Student: The target is histone H1 from Betaproteobacteria, possibly just one domain: MSHHDKLLEALETYKAENEKFQVKGVKASAARARKALQEIAGSCKERRKEITAEKESREGAGAGMSQDAARHAHVRK

The starting antibody Fv is: VH: QVQLQQSGAEVKKPGESLKISCEASGYLFKVSYIGWVRQMPGKGLEWMGIIDPEDSDTRYSPPFQGQVTITADRSITTAYLEWSSLKASDTAMYYCARHTFSLEGNAENPWGQGTLVTVSS VL: DIQMTQSPDSLAVSLGERATINCESSQTLLNERVKRNLLAWYQQKPGQPPKLLISWASTRASGVPDRFSGSGSGTSFTLTISSLQAEDVAVYYCQQSYGDVYTFGQGTRLEIK

Modelled complex:
Amino acid sequence: MSHHDKLLEALETYKAENEKFQVKGVKASAARARKALQEIAGSCKERRKEITAEKESREGAGAGMSQDAARHAHVRK
Amino acid sequence: QVQLQQSGAEVKKPGESLKISCEASGYLFKVSYIGWVRQMPGKGLEWMGIIDPEDSDTRYSPPFQGQVTITADRSITTAYLEWSSLKASDTAMYYCARHTFSLEGNAENPWGQGTLVTVSS
Amino acid sequence: DIQMTQSPDSLAVSLGERATINCESSQTLLNERVKRNLLAWYQQKPGQPPKLLISWASTRASGVPDRFSGSGSGTSFTLTISSLQAEDVAVYYCQQSYGDVYTFGQGTRLEIK
Repeated sequence: MSHHDKLLEALETYKAENEKFQVKGVKASAARARKALQEIAGSCKERRKEITAEKESREGAGAGMSQDAARHAHVRK
Repeated sequence: QVQLQQSGAEVKKPGESLKISCEASGYLFKVSYIGWVRQMPGKGLEWMGIIDPEDSDTRYSPPFQGQVTITADRSITTAYLEWSSLKASDTAMYYCARHTFSLEGNAENPWGQGTLVTVSS
Repeated sequence: DIQMTQSPDSLAVSLGERATINCESSQTLLNERVKRNLLAWYQQKPGQPPKLLISWASTRASGVPDRFSGSGSGTSFTLTISSLQAEDVAVYYCQQSYGDVYTFGQGTRLEIK
């Protein structure tokens, strides 16, 4: 399951468990809501890394096809 | 879309056991309760109990405590209602329903189509 | 357990007229933390499962016509159908989910006069 999917599932879990805790006072839901928040934070961190890597891969591919990018890379080294 | 699909109608004799099912789809099964509601012929709705599929925590209305067992199986997203020994007075329509915890409401939505259980000699 | 009492048990209303159904609980349904009432209304037509109309005492569920409205707070609640249609013939139930054991009212049968 991708970090995008993990993020969305954790958010669904958080919303439901937070509602159970706030409205019904379900004690186990407080712990589950806090755990879901940890999962959201971790998934956000990992998803940001994935997006950066994909962006750099696309820029690298574009640079290899661009005359200006190829010229600048050649000159610098 | 969210759906609850119940098992088919049952015709049983007093003393027999029975386990009816409620298969959920279209949502994250573990985050909502599944409840069971009895409706005897010509009568109103009676809340029987609920289960939290996440940890199997179960609550029953007093008339049903010890009379039925509510269980859930997360691997097949299914809740069950079980009698160990049916009585003629168990003849009724049985509904499962998802108890939602959302901004839209804290209520039963959706309901299954119902399972008619007939217990007679 | 929280007792839920509906009134009347049945009523007949002319097409296009207002129908009013009352529900009274034996204790408050207002959750002070979220400032909302844990009261729902359901419609059940013959041969069909119940259908959610109103949750949080006054919030219409998706797809429910705006002629249906809920009001009230604490222990006294009302379902109003502002202009009765033929398809509104049904039994209506209130339900509380405030307590550990949820309970339904006894139901109110609505017919065309």

Where do they meet?

Tutor: On a mostly helical stretch of the target, from E9 to R32. VH covers the acidic end and the basic K20 and R32, while VL surrounds Q22, V23 and K24. Each chain is numbered sequentially, and binder residues carry VH or VL. Every structure and outcome here is a computed prediction, not a measurement.

Student: VL L38, in CDR-L1, rests against the target's V23. After VL L38R, does the binder attach better?

Tutor: No, it is predicted to attach far less well, and no reliable bound structure emerges. A charged side chain probably suits that hydrophobic spot poorly.

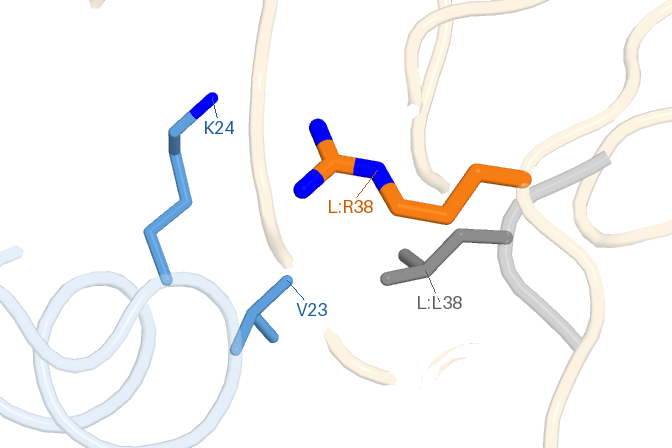
VL L38R near V23 and K24, with the old side chain gray, the new one orange and target residues blue. Dashes in these pictures mark polar contacts in a single prediction; the text counts only contacts that most of the models share.

Student: VH D55, in CDR-H2, forms a salt bridge with R32. Would VH D55E hurt binding?

Tutor: No, the prediction shows no real effect. The longer acid keeps the bridge and leans on R32, while VH D52 loses its bridge to K20. The starting design remains the incumbent, the best so far.

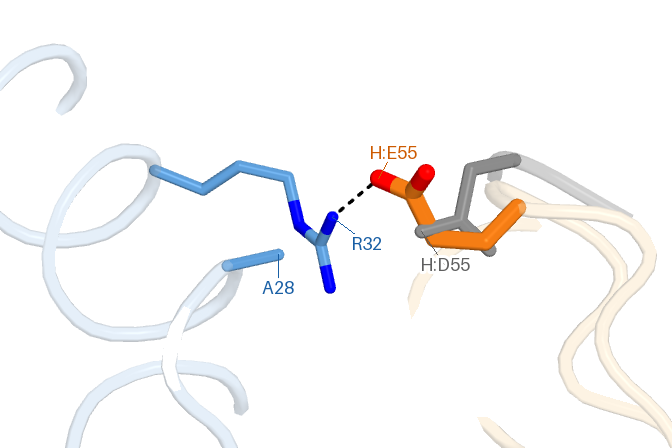
VH D55E with the target's A28 and R32.

Student: Next is VH V31T/N109Q with VL R33N. VH V31 touches T13 and A16 and makes a backbone hydrogen bond to K20. VH N109 has no lasting contact, and VL R33 lies against Q22, bonding to its backbone. Tell me whether binding ends up better or worse.

Tutor: Better, in the model, so all three carry forward. VH T31 keeps only A16, VH Q109 stays clear, and VL N33 keeps the backbone bond. K24 trades VL Y98 and G99 for VH N106 and VL Y102 as hydrogen-bond partners, and VH E54 nears the like-charged E17. This design alone cannot apportion the credit.

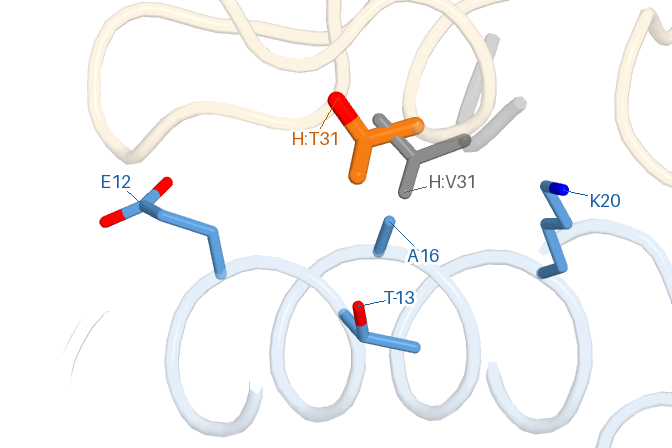
VH V31T with the target's E12, T13, A16 and K20.

Student: VL S97, in CDR-L3, makes a backbone hydrogen bond to K24. Is VL S97F a stronger or weaker candidate?

Tutor: Stronger, by prediction, and it becomes the incumbent. The bond stays, K24 returns to its earlier backbone partners, and VH F101 gains contact with V23. The ring may help indirectly by settling the surrounding loops.

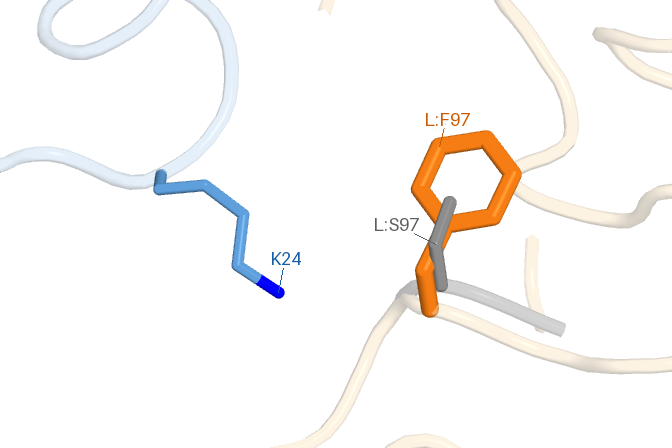
VL S97F with the target's K24.

Student: VH T31 touches A16, VH D52 bridges to K20 and R32, and VL F97 has that backbone bond. Does VH T31R/D52S with VL F97E attach better?

Tutor: No, modelled binding is far poorer. VH R31 bridges to E17 and bonds to T13 and K20, and VL E97 keeps its backbone bond. But VH S52 offers only a hydrogen bond to K20, and VH F101 slips off that lysine. The lost salt bridges may matter, though no change is isolated.

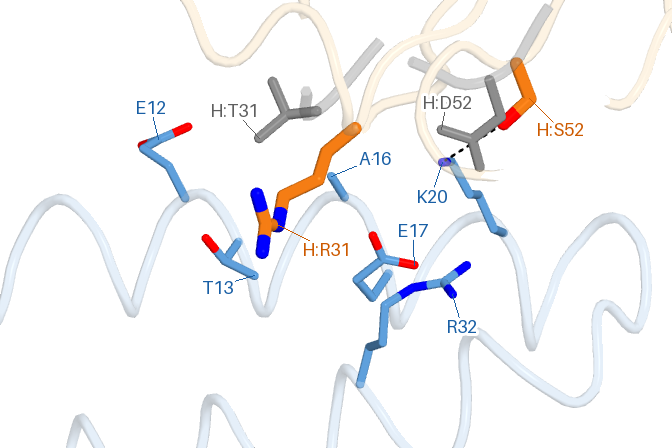
VH T31R/D52S with the target's E12, T13, A16, E17, K20 and R32.

Student: VL G99 also bonds to K24 through the backbone. Would VL G99S hurt?

Tutor: Yes, it is predicted to hurt badly. The bond survives, but VH F101 and VL W56 both lose V23. The loop may need a shape that glycine adopts most easily.

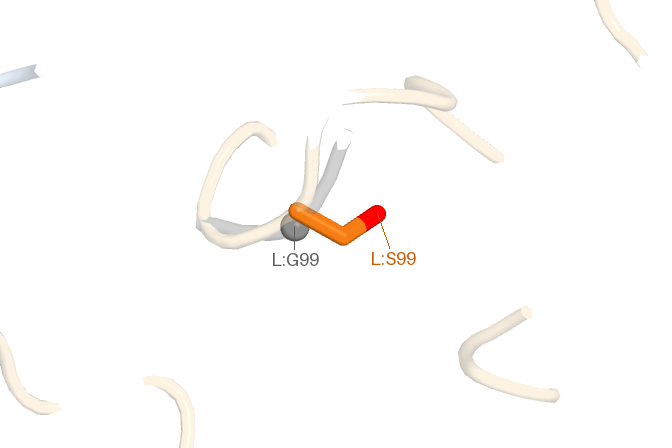
Close-up of VL G99S.

Student: VH T31, in CDR-H1, still touches A16. Tell me how the reversal VH T31V compares with the incumbent.

Tutor: Much worse, as computed. Valine recovers its contacts with T13 and K20, yet VH F101 loses V23. So threonine matters in this background, although its own contacts do not explain why.

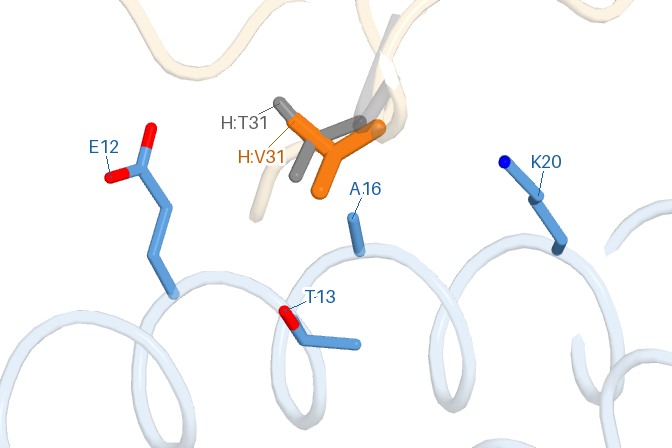
VH T31V with the target's E12, T13, A16 and K20.

Student: Back at VL G99, with its backbone bond to K24, is VL G99T stronger or weaker?

Tutor: Far weaker, the prediction suggests. The bond again persists, while VH F101 stops resting on V23 and K24. Both substitutions fit the idea that even a small side chain disturbs this loop.

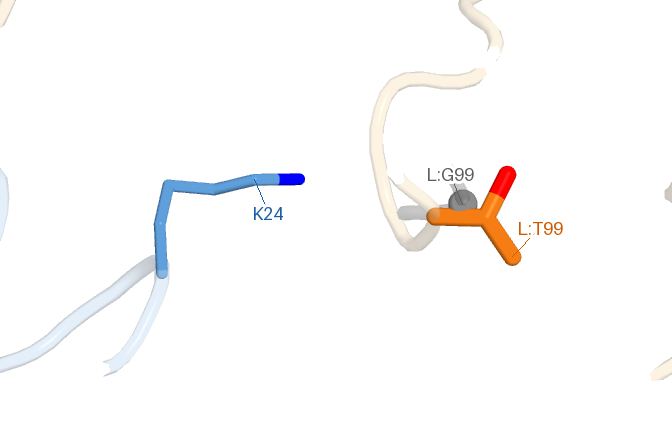
VL G99T with the target's K24.

Student: VH L28, in CDR-H1, lies against E9. After VH L28F, is attachment better?

Tutor: No, it is expected to be far worse. The ring reaches L8, E9 and E12, but VH F101 loses V23 and K24, and VL W56 loses V23. Extra bulk at the edge may shift the binder off the center.

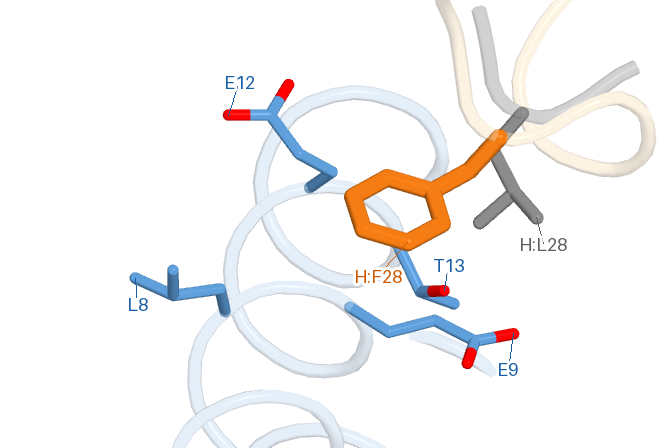
VH L28F with the target's L8, E9, E12 and T13.

Student: VH L103, in CDR-H3, only grazes E19. Would VH L103A hurt?

Tutor: Yes, predicted binding falls. Alanine still grazes E19, but VH F101 loses V23 and VL N33 loses a hydrogen bond to Q22. Leucine perhaps supports the neighboring loops.

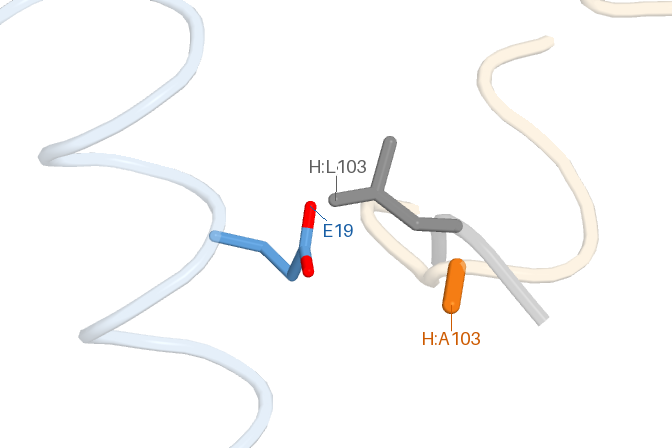
VH L103A with the target's E19.

Student: VH F101, in the same loop, nestles among E19, K20, V23 and K24. Tell me whether VH F101Y binds better or worse.

Tutor: Worse, in the model. Tyrosine touches the same residues, so the contacts give no explanation. Its hydroxyl may be costly to bury.

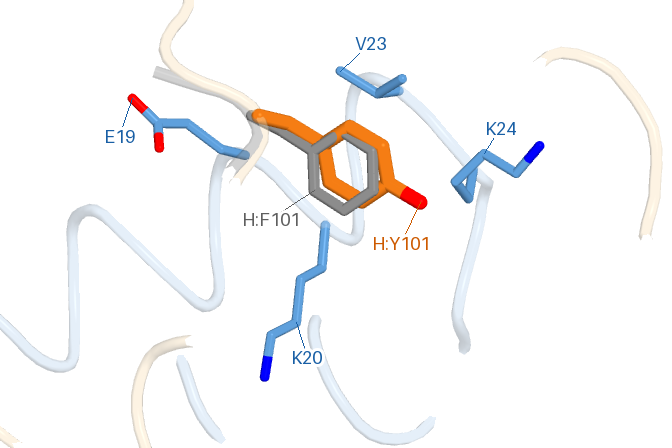
VH F101Y with the target's E19, K20, V23 and K24.

Student: VH E54, in CDR-H2, leans on R32 and sits near E17. Is VH E54A stronger or weaker?

Tutor: Stronger, as predicted, making it the new incumbent. Alanine still touches R32, and VH L28 regains E12. Removing a negative charge beside E17 probably relieves repulsion, at no cost in salt bridges.

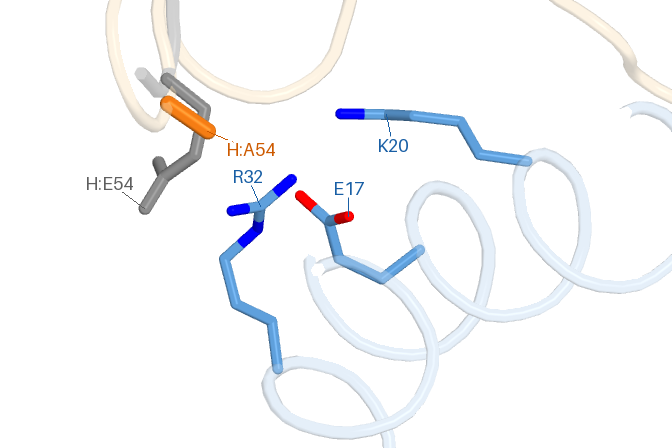
VH E54A with the target's E17, K20 and R32.

Student: VL F97 still has its backbone bond to K24. Does VL F97D attach better?

Tutor: No, it is predicted to attach less well. The bond remains, but VL W56 loses V23. Every residue tried here makes that bond, so the ring's advantage is probably structural, and an acid near a lysine is no substitute.

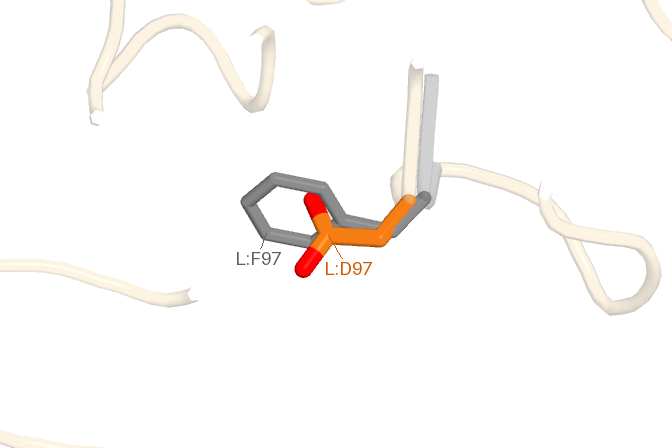
Close-up of VL F97D.

Student: VH L28 now touches both E9 and E12. Would VH L28F hurt on this incumbent?

Tutor: Yes, the model says it hurts, though less than before. The ring meets the same glutamates, so the contacts do not account for the drop. Leucine is favored in both backgrounds.

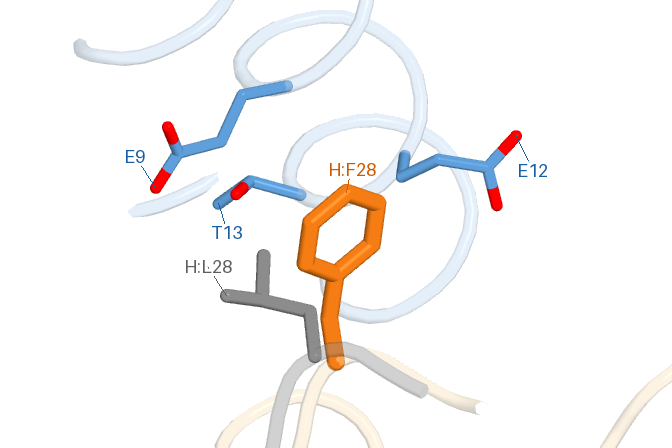
VH L28F with the target's E9, E12 and T13.

Student: Consider VH L28Y/F101Y with VL Y102A. VH L28 touches E9 and E12, VH F101 touches E19, K20, V23 and K24, and VL Y102 rests on K24. Tell me whether that is better or worse.

Tutor: Far worse, by prediction. Both new tyrosines keep the old contacts, while VL A102 has no lasting hold on the target. VH F101Y is already unfavorable alone, and uncovering K24 may add to that, but the shares are unknown.

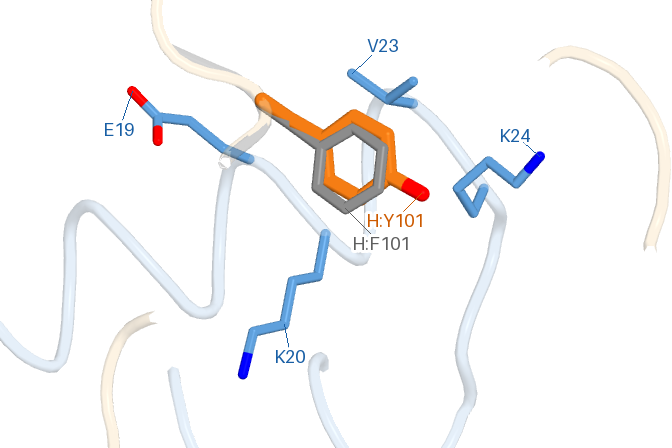
VH F101Y with the target's E19, K20, V23 and K24.

Student: VH Y27 makes no stable contact, VH S102 brushes E19, and VL N31 hydrogen-bonds to the backbone of V23. Is VH Y27N/S102D with VL N31V stronger or weaker?

Tutor: Far weaker, as computed, with no dependable placement on the target. Valine's side chain cannot make that bond, and aspartate could repel E19, but any of these changes might be responsible.

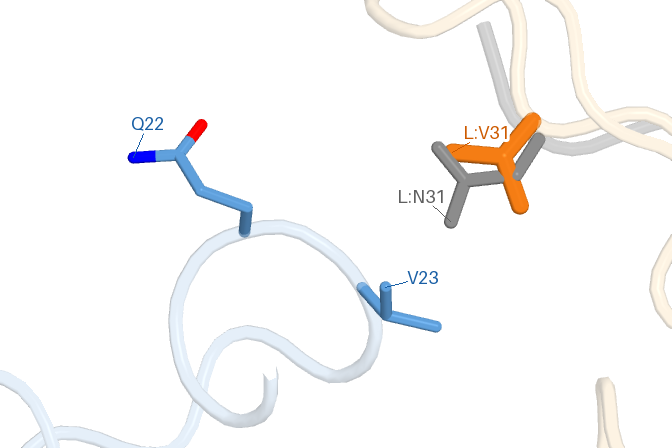
VL N31V laid onto the earlier design's pose, with the target's Q22 and V23.

Student: Which design is best overall?

Tutor: The one with VH V31T/E54A/N109Q and VL R33N/S97F: VH: QVQLQQSGAEVKKPGESLKISCEASGYLFKTSYIGWVRQMPGKGLEWMGIIDPADSDTRYSPPFQGQVTITADRSITTAYLEWSSLKASDTAMYYCARHTFSLEGNAEQPWGQGTLVTVSS VL: DIQMTQSPDSLAVSLGERATINCESSQTLLNENVKRNLLAWYQQKPGQPPKLLISWASTRASGVPDRFSGSGSGTSFTLTISSLQAEDVAVYYCQQFYGDVYTFGQGTRLEIK

It is predicted to bind far better than the start, with moderate confidence in the modelled interface.

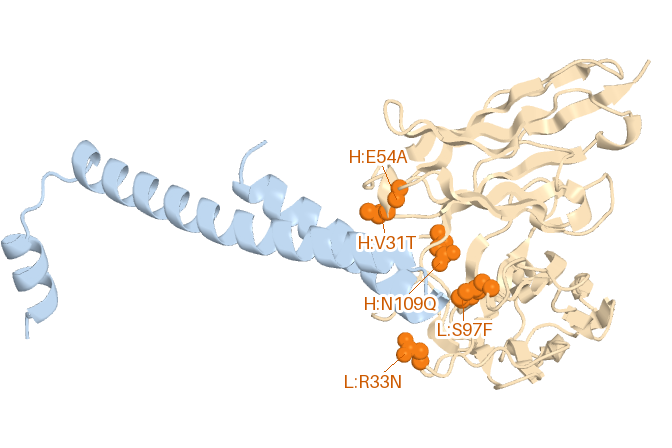
The final complex, with the target pale blue, the binder pale orange and the side chains that differ from the start as orange spheres.

Student: So what does this target want from a binder?

Tutor: The predictions favor a hydrophobic cradle for V23, made of VH F101 and VL V34, L38 and W56, with VL N31 and N33 hydrogen-bonding to the nearby backbone. K24 is held by backbone bonds from VL 97 to 99, best with phenylalanine at 97 and glycine at 99, and by contact with VL Y102. VH D52 and D55 supply acids for K20 and R32, and glutamate serves about equally at 55. A small neutral residue suits VH 54, threonine suits VH 31, and leucine suits VH 28 and 103.

The predictions disfavor arginine at VL 38, an acid at VL 97 or VH 54, a side chain at VL 99, a hydroxyl on VH F101 and an aromatic ring at VH 28. Added contacts at the edge tend not to pay when the hold on V23 and K24 loosens.